# Side-chain replacements in a nanobody against pectinesterase

The target was a pectinesterase from Triticinae: MQNTYTIDNNTVPAVAAQVSGDRSAFYNCGFVGVQDTLNDQQGRHYYENCYLEGAVDFIFGHARSIFQGCTLWTCKLPSWKYQGFLTAQGRVLLSEDNGFVFKECTVDGVTPVYLGRGWRFCSTVIFYRTFLSNIIVPQGWDAWNAKGHETSLTMLESECTGPGSNRTGRVPWSRVASGTEVARFTDINYVSSDGWLGAQPH

The starting nanobody, numbered sequentially along its chain, was: EVQLVESGGGLVQTGDSLRLSCAASGSETDFYFMAWFRQAPGKQRELVARVVLSDETGYADFAKVRFTISRDTAKQTVYLQMSSLRPEDTAVYYCAVLEDMMFYWGQGTQVTVSS

Co-folded model of the target and the binder:
Amino acid sequence: MQNTYTIDNNTVPAVAAQVSGDRSAFYNCGFVGVQDTLNDQQGRHYYENCYLEGAVDFIFGHARSIFQGCTLWTCKLPSWKYQGFLTAQGRVLLSEDNGFVFKECTVDGVTPVYLGRGWRFCSTVIFYRTFLSNIIVPQGWDAWNAKGHETSLTMLESECTGPGSNRTGRVPWSRVASGTEVARFTDINYVSSDGWLGAQPH
Amino acid sequence: EVQLVESGGGLVQTGDSLRLSCAASGSETDFYFMAWFRQAPGKQRELVARVVLSDETGYADFAKVRFTISRDTAKQTVYLQMSSLRPEDTAVYYCAVLEDMMFYWGQGTQVTVSS
């Protein structure tokens, strides 16, 4: 699937892909858009060695997903927007176990971005062993719809590298987590506890 | 069938320049996304630079100063001008296009930079 990507028109937010099926895996794929590039809507998903590009909430949804070894590229921000955001994860309740885990990824690009913003009160996004270039804004995270409820957000950075991993200026409610603390999210069983991933061709 | 043919690699000395080119064919429409990746021995393949149909370019951090990507859409060809080469730039360089969410890769061209 190829989105319409026009710079000279009013940039229309476009979904490059919507993934609603449980037990979905993508290897060596590319998802290119500007806003809402990947609707990681629901289910357990695994993305390996994929290229993802956008400027505003370009990975969003309610899925339980691991992104392994992916490149997250921030493209030129549309003229009608003022801020870029990598993610908008939609976990609503603490009893849910959905979230986005970026493991051994590279984040770079041309637009300064937040790592994520709180679409819902319990939004869950973890960057683990990920290179963060200097395009990560110092605040790192935006509470958005969870403003005043930041303690319910799970917005973690663990063992990240690069100039964008500098925590000077980070919002006080975000934190660095140890590898042990995030281990249940970074384990493949977070998305594949029933072994479905090993049973699929790839 | 999408096909990609890279050329321009070789053995050079530190400080030299090289220009890689890659001709793409096999699509009825222009390729929206064209890119160069590289893979050094023992390392994962990594993005070097990409260009889209609007001619918007993007570069990995290590390439931002020294490398320039460009495309000739009429020829469906993408170029990588590499300057001030260093031994750490030694790698196989792969041309890539994206069609229907799938990457298509060339066979790669070796760039070797001696000290």

All structures and outcomes were computed rather than measured, with each effect derived by comparing modelled interfaces.

## 1. L98V and D100P

In the binder's CDR3, Leu98 rested against target Gly30, while Asp100 had no lasting contact. With L98V and D100P installed, the mutant was predicted to be inferior to the starting design, which remained the baseline. No reliable binding position emerged. Valine's shorter reach or proline's backbone constraint may have disturbed the loop.

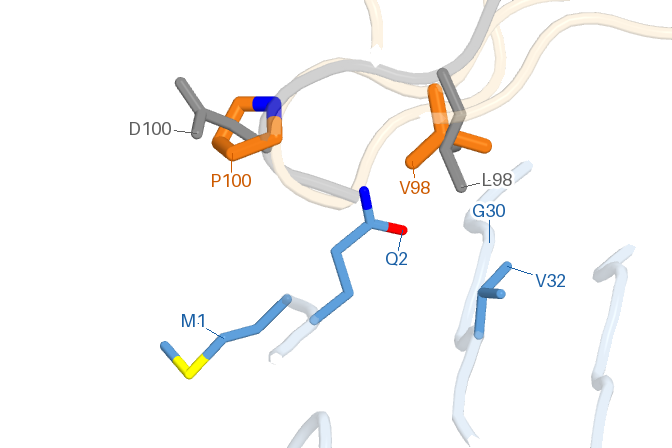
L98V and D100P with target Met1, Gln2, Gly30 and Val32, showing old side chains in gray, new ones in orange and target residues in blue. Dashes in these pictures mark polar contacts in a single prediction; some don't hold up in repeat predictions, and the text doesn't count them.

## 2. F33K and R50E

Phe33 in CDR1 lay against target Val32 and Tyr51, and Arg50 in CDR2 formed a salt bridge with target Glu53. Should F33K and R50E be adopted, the target was expected to be held far more weakly, so both were dropped. The mutant could not be placed with confidence. Plausibly, glutamate repelled Glu53 and lysine suited the greasy patch poorly.

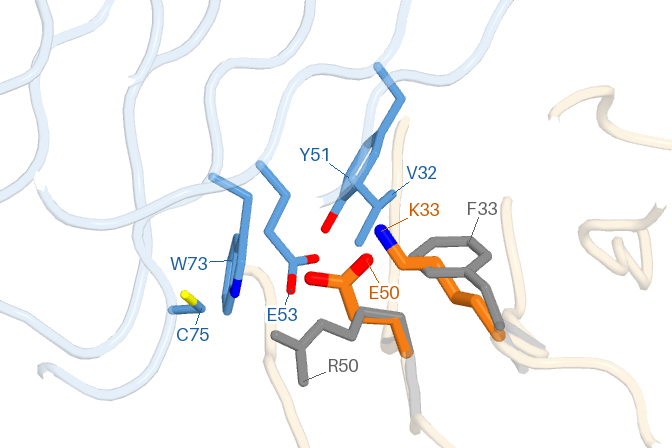
F33K and R50E laid onto the baseline's pose, with target Val32, Tyr51 and Glu53.

## 3. T57V and F103H

Thr57 in CDR2 grazed target Val110, and Phe103 in CDR3 leaned on target Cys29 and Tyr51. For T57V with F103H, the predicted verdict was much weaker binding, and the baseline stood. The modelled complex was uncertain. Polar histidine may have fitted this hydrophobic contact badly, though its effect was not isolated.

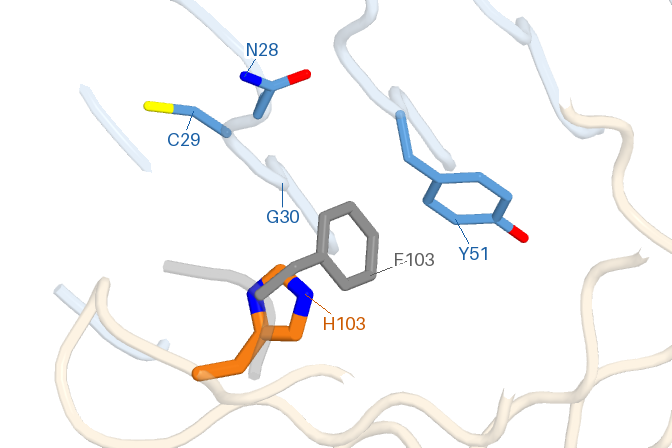
F103H laid onto the baseline's pose, with target Asn28, Cys29, Gly30 and Tyr51.

## 4. Y32D

Tyr32 in CDR1 only brushed target Tyr5 and Val32. With Y32D installed, the binder was predicted to be about equivalent, and tyrosine was retained. Aspartate made no persistent contact, while binder Phe103 picked up target Gly30. The ring apparently contributed little in this pose.

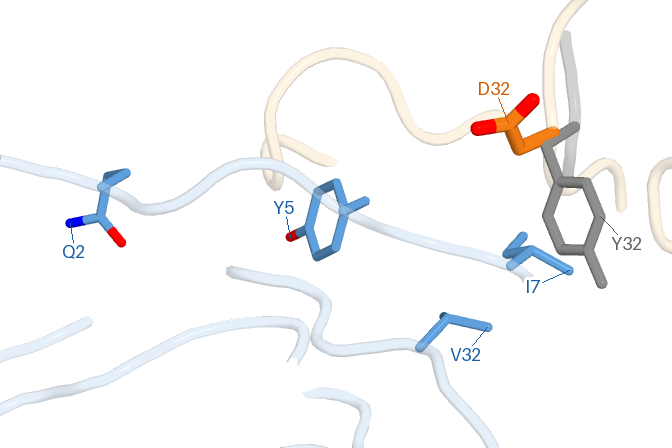
Y32D with target Gln2, Tyr5, Ile7 and Val32.

## 5. F33L and D100E

Binder Phe33 covered target Val32 and Tyr51, whereas Asp100 had no regular partner. Should F33L and D100E be adopted, the target was expected to be held more tightly, and this mutant became the baseline.

Leu33 kept the Tyr51 contact, Glu100 grazed target Gln2, and the binder shifted. Its Tyr32 now met target Pro13, and its framework Gln44 lay against target Glu104, hydrogen-bonding to that backbone. Binder Glu56 lost its hold on target Lys76. A smaller hydrophobic residue at 33 may have allowed this reseating, but neither replacement could be credited alone.

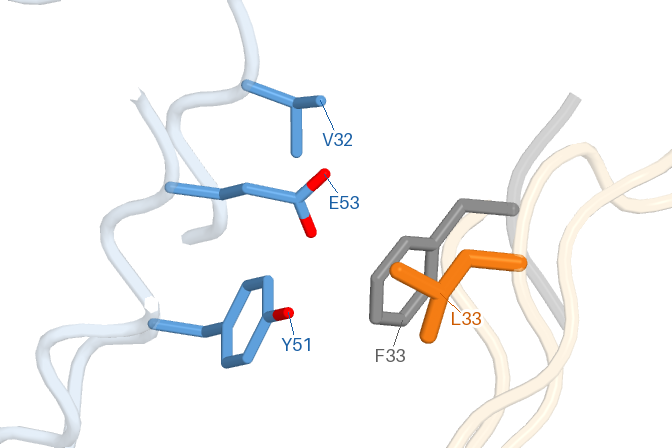
F33L with target Val32, Tyr51 and Glu53.

## 6. R50V and M101V

Binder Arg50 paired with target Glu53. Met101 in CDR3 nestled against target Val15, Cys29 and Phe31, and its backbone hydrogen-bonded to that of target Gly30. For R50V with M101V, the prediction was a large loss of binding, and neither was kept. No dependable pose was found. Valine offered neither arginine's charge nor methionine's reach, and either loss could have been responsible.

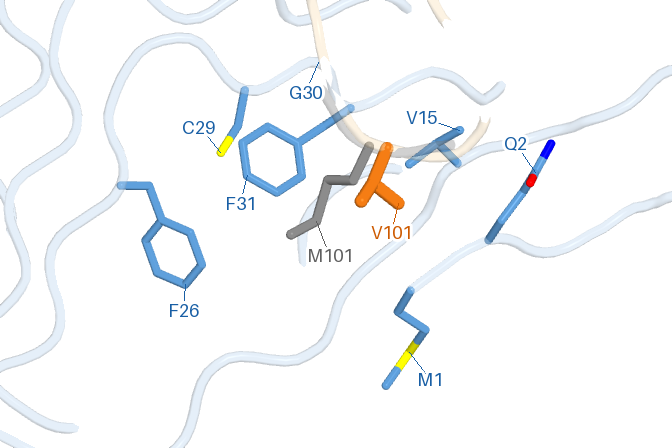
M101V laid onto the baseline's pose, with target Val15, Phe26, Cys29, Gly30 and Phe31.

## 7. L33Q and M102Y

Binder Leu33 sat against target Tyr51, while Met102 in CDR3 skimmed target Tyr27, Asn28 and Cys29. With L33Q and M102Y installed, the binder was predicted to be far inferior, so the baseline was unchanged. Its placement became uncertain. Position 33 may have needed a nonpolar side chain, or tyrosine may have crowded the loop.

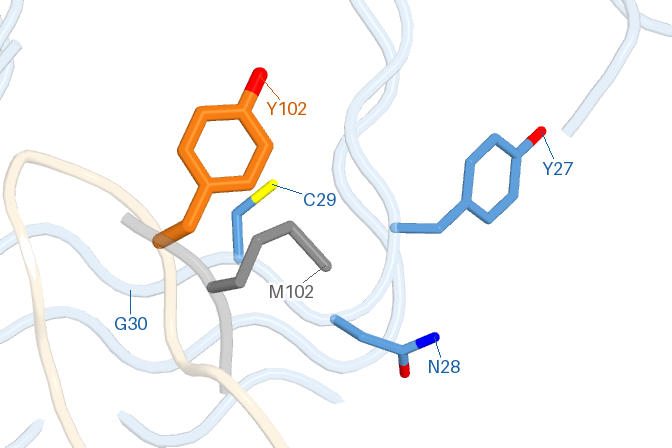
M102Y with target Tyr27, Asn28, Cys29 and Gly30.

## 8. V52L

Val52 in CDR2 had no sustained contact with the target. Should V52L be adopted, the target was expected to be held far more tightly, making this the new baseline. Leucine made no lasting contact either. Binder Gln44 traded its packing on target Glu104 for a hydrogen bond to the backbone of target Cys105, and binder Phe103 settled against target Cys29. These changes did not readily explain so large a gain, which may have arisen indirectly through the binder's loop packing.

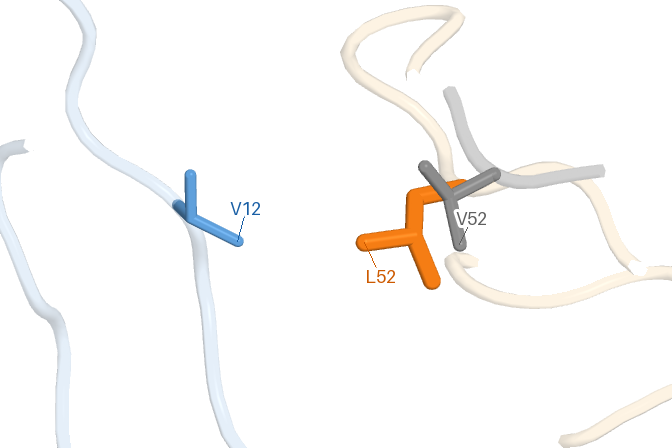
V52L with target Val12.

## 9. Y59F

Tyr59 in CDR2 lightly touched target Trp73 and Val110. For Y59F, the prediction was essentially unchanged binding, and tyrosine stayed. Phenylalanine made the same glancing contacts, suggesting that the hydroxyl group mattered little.

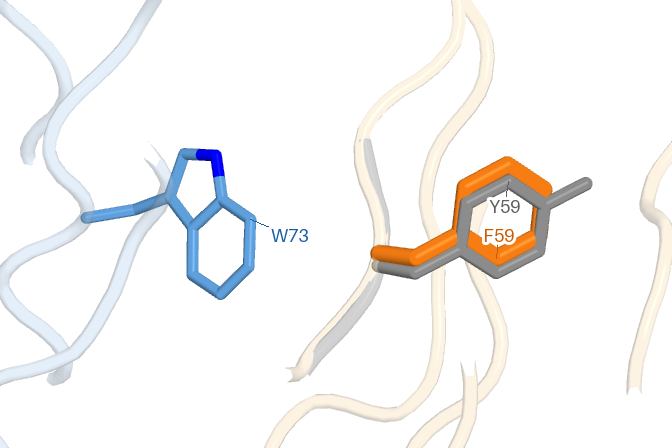
Y59F with target Trp73.

## 10. R50K and L98F

Binder Arg50 formed the salt bridge to target Glu53, and Leu98 lay over target Gly30. With R50K and L98F installed, the binder was predicted to be far inferior, and both were discarded. The mutant had no trustworthy pose despite retaining a positive charge. Lysine's different geometry or phenylalanine's bulk could have been the cause.

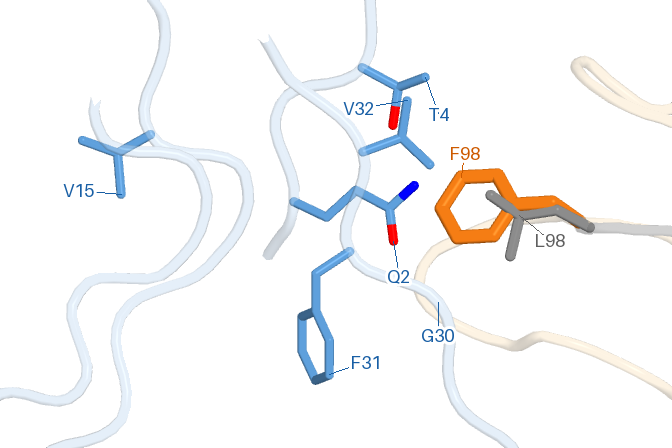
L98F with target Val15, Gly30, Phe31 and Val32.

## 11. R50N

Binder Arg50, the partner of target Glu53, was replaced alone. Should R50N be adopted, the target was expected to be held far more weakly, so arginine remained. The complex could not be modelled confidently. This replacement isolated the importance of Arg50, suggesting that a short, neutral amide could not stand in for its long, charged side chain.

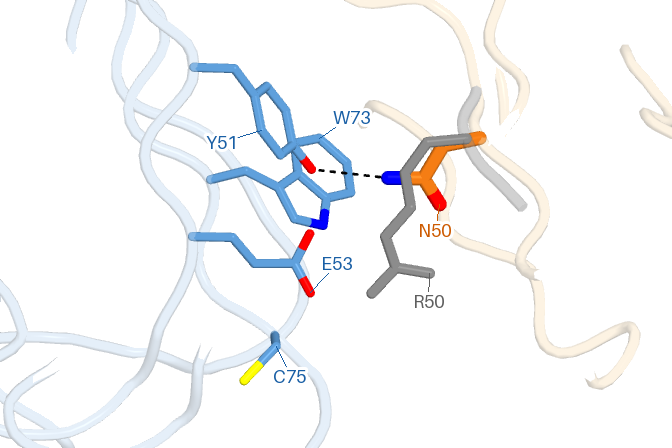
R50N with target Tyr51, Glu53, Trp73 and Cys75.

## 12. G58A and F103L

Gly58 in CDR2 scarcely reached target Trp73. Binder Phe103 contacted target Cys29 and Tyr51, and shared a backbone hydrogen bond with target Asn28. For G58A with F103L, the predicted verdict was stronger binding, and both entered the baseline.

Ala58 now pressed against Trp73. Leu103 gave up Tyr51 but kept Cys29 and the hydrogen bond, and binder Met101 gained target Phe26. A methyl group against the indole ring was a plausible benefit, although the replacements were made together.

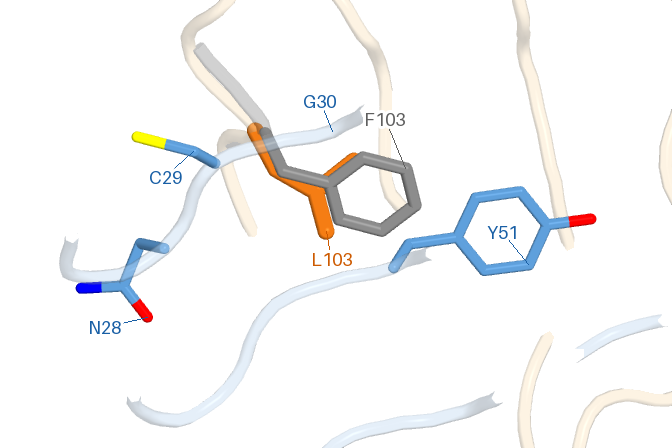
F103L with target Asn28, Cys29, Gly30 and Tyr51.

## 13. R50K and S54Y

Binder Arg50 bridged to target Glu53, while Ser54 in CDR2 made no consistent contact. With R50K and S54Y installed, the binder was predicted to be far inferior, and the baseline stood.

Lys50 preserved the salt bridge, and Tyr54 found no partner. Binder Tyr32 lost target Val15, and binder Ala58 lost target Trp73. Binder Gln44 exchanged its bond to target Cys105 for one to the Arg129 backbone and regained packing on Glu104. Charge alone may not have seated the binder as arginine did, though tyrosine could also have interfered.

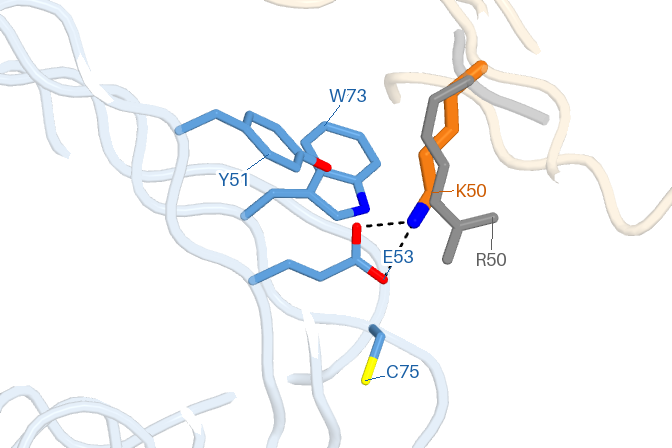
R50K with target Tyr51, Glu53, Trp73 and Cys75.

## 14. S54A

Binder Ser54 had no stable partner on the target. Should S54A be adopted, the target was expected to be held about equally tightly, and serine was kept. Alanine brushed target Thr11 and Pro13, while binder Tyr32 lost target Ala14 and Val32. The serine hydroxyl appeared dispensable.

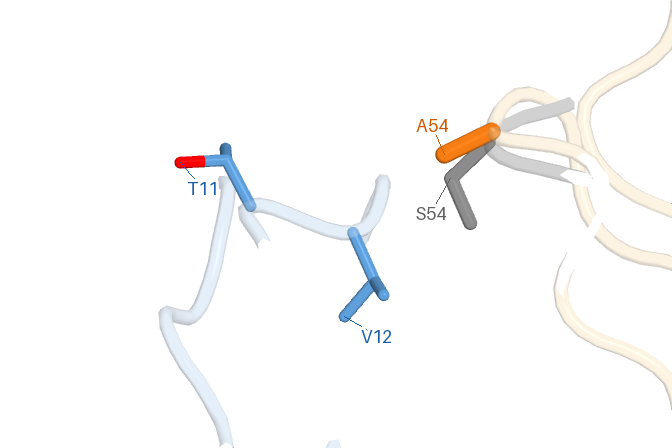
S54A with target Thr11 and Val12.

## 15. L98F and E100K

Binder Leu98 rested on target Val15 and Gly30, and Glu100 just reached Val15. For L98F with E100K, the prediction was much weaker binding, so neither was carried forward. Phe98 kept leucine's partners, but Lys100 had no persistent contact. Binder Tyr32 lost target Ala14 and Val15, and binder Met101 lost target Phe26. The larger ring or the reversed charge may have unsettled this neighboring packing.

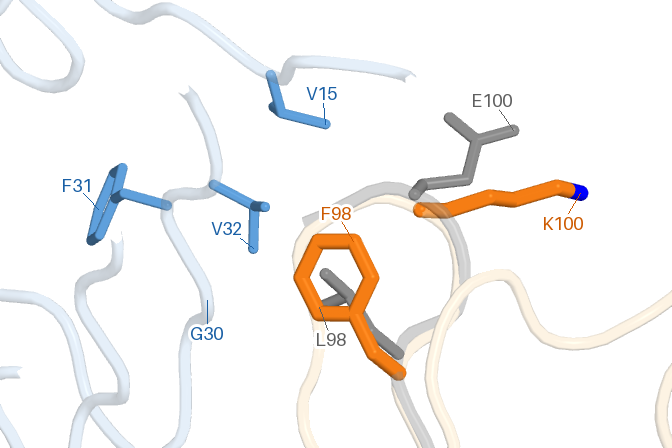
L98F and E100K with target Val15, Gly30, Phe31 and Val32.

## 16. Y32L and L103F

Binder Tyr32 now spread across target Val12, Pro13, Ala14, Val15 and Val32, hydrogen-bonding to the Pro13 backbone. Binder Leu103 touched target Cys29 and bonded to the Asn28 backbone. With Y32L and L103F installed, the binder was predicted to be about equivalent, and the baseline was retained.

Leu32 held only Pro13, Ala14 and Val15, without the hydrogen bond. Phe103 recovered target Tyr51 while keeping leucine's contacts, and binder Ala60 lost target Trp73. Either both positions were tolerant, or gains and losses cancelled.

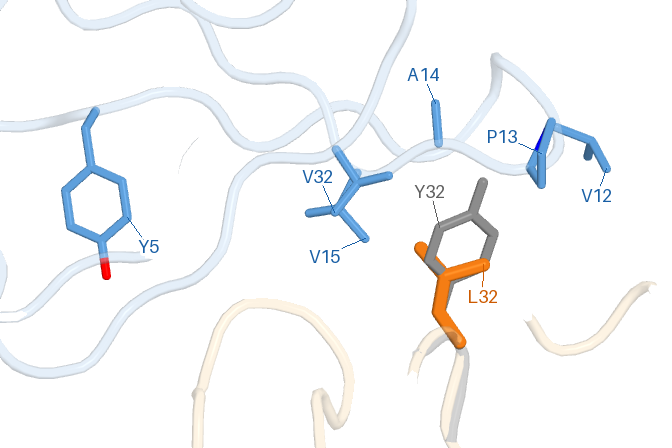
Y32L with target Val12, Pro13, Ala14, Val15 and Val32.

## What the predictions favored

The best design was mutant 12, carrying F33L, V52L, G58A, D100E and F103L. Its interface was modelled confidently, and it was predicted to bind far better than the start.

Its sequence was: EVQLVESGGGLVQTGDSLRLSCAASGSETDFYLMAWFRQAPGKQRELVARVLLSDETAYADFAKVRFTISRDTAKQTVYLQMSSLRPEDTAVYYCAVLEEMMLYWGQGTQVTVSS

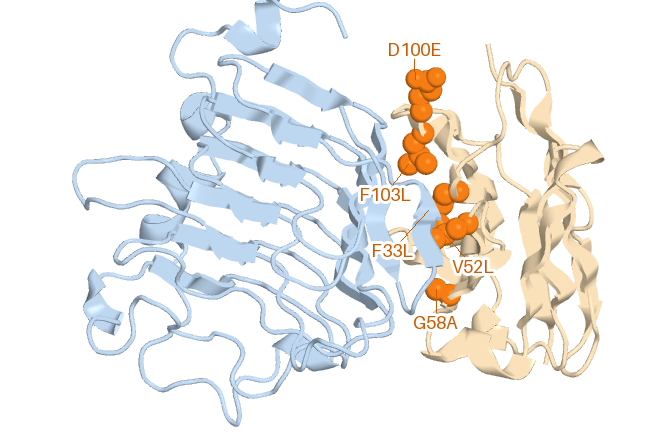
The final complex, with the target in pale blue, the binder in pale orange and side chains differing from the start as orange spheres.

The predictions favored a mostly hydrophobic interface anchored by binder Arg50 against target Glu53. Every mutant lacking that arginine fared far worse, even with lysine in its place.

Around this anchor, binder Leu33 and Phe37 met target Tyr51, and binder Leu47, Ala58 and Ala60 met target Trp73. In CDR3, Leu98 covered target Val15 and Gly30, Met101 reached target Phe26, Cys29 and Phe31, and either leucine or phenylalanine at 103 suited target Cys29. Backbone hydrogen bonds tied this loop to target Asn28 and Gly30, while binder Gln44 and Arg45 secured target Glu104 to Thr106. Leucine was favored at binder position 52 despite making no lasting contact, whereas positions 32, 54 and 59 accepted some change.

Beyond preserving Arg50, the predictions argued against polar residues at binder positions 33 and 103, valine at 98 or 101, phenylalanine at 98, and proline or lysine at 100. These cautions were less certain, because each came from paired replacements.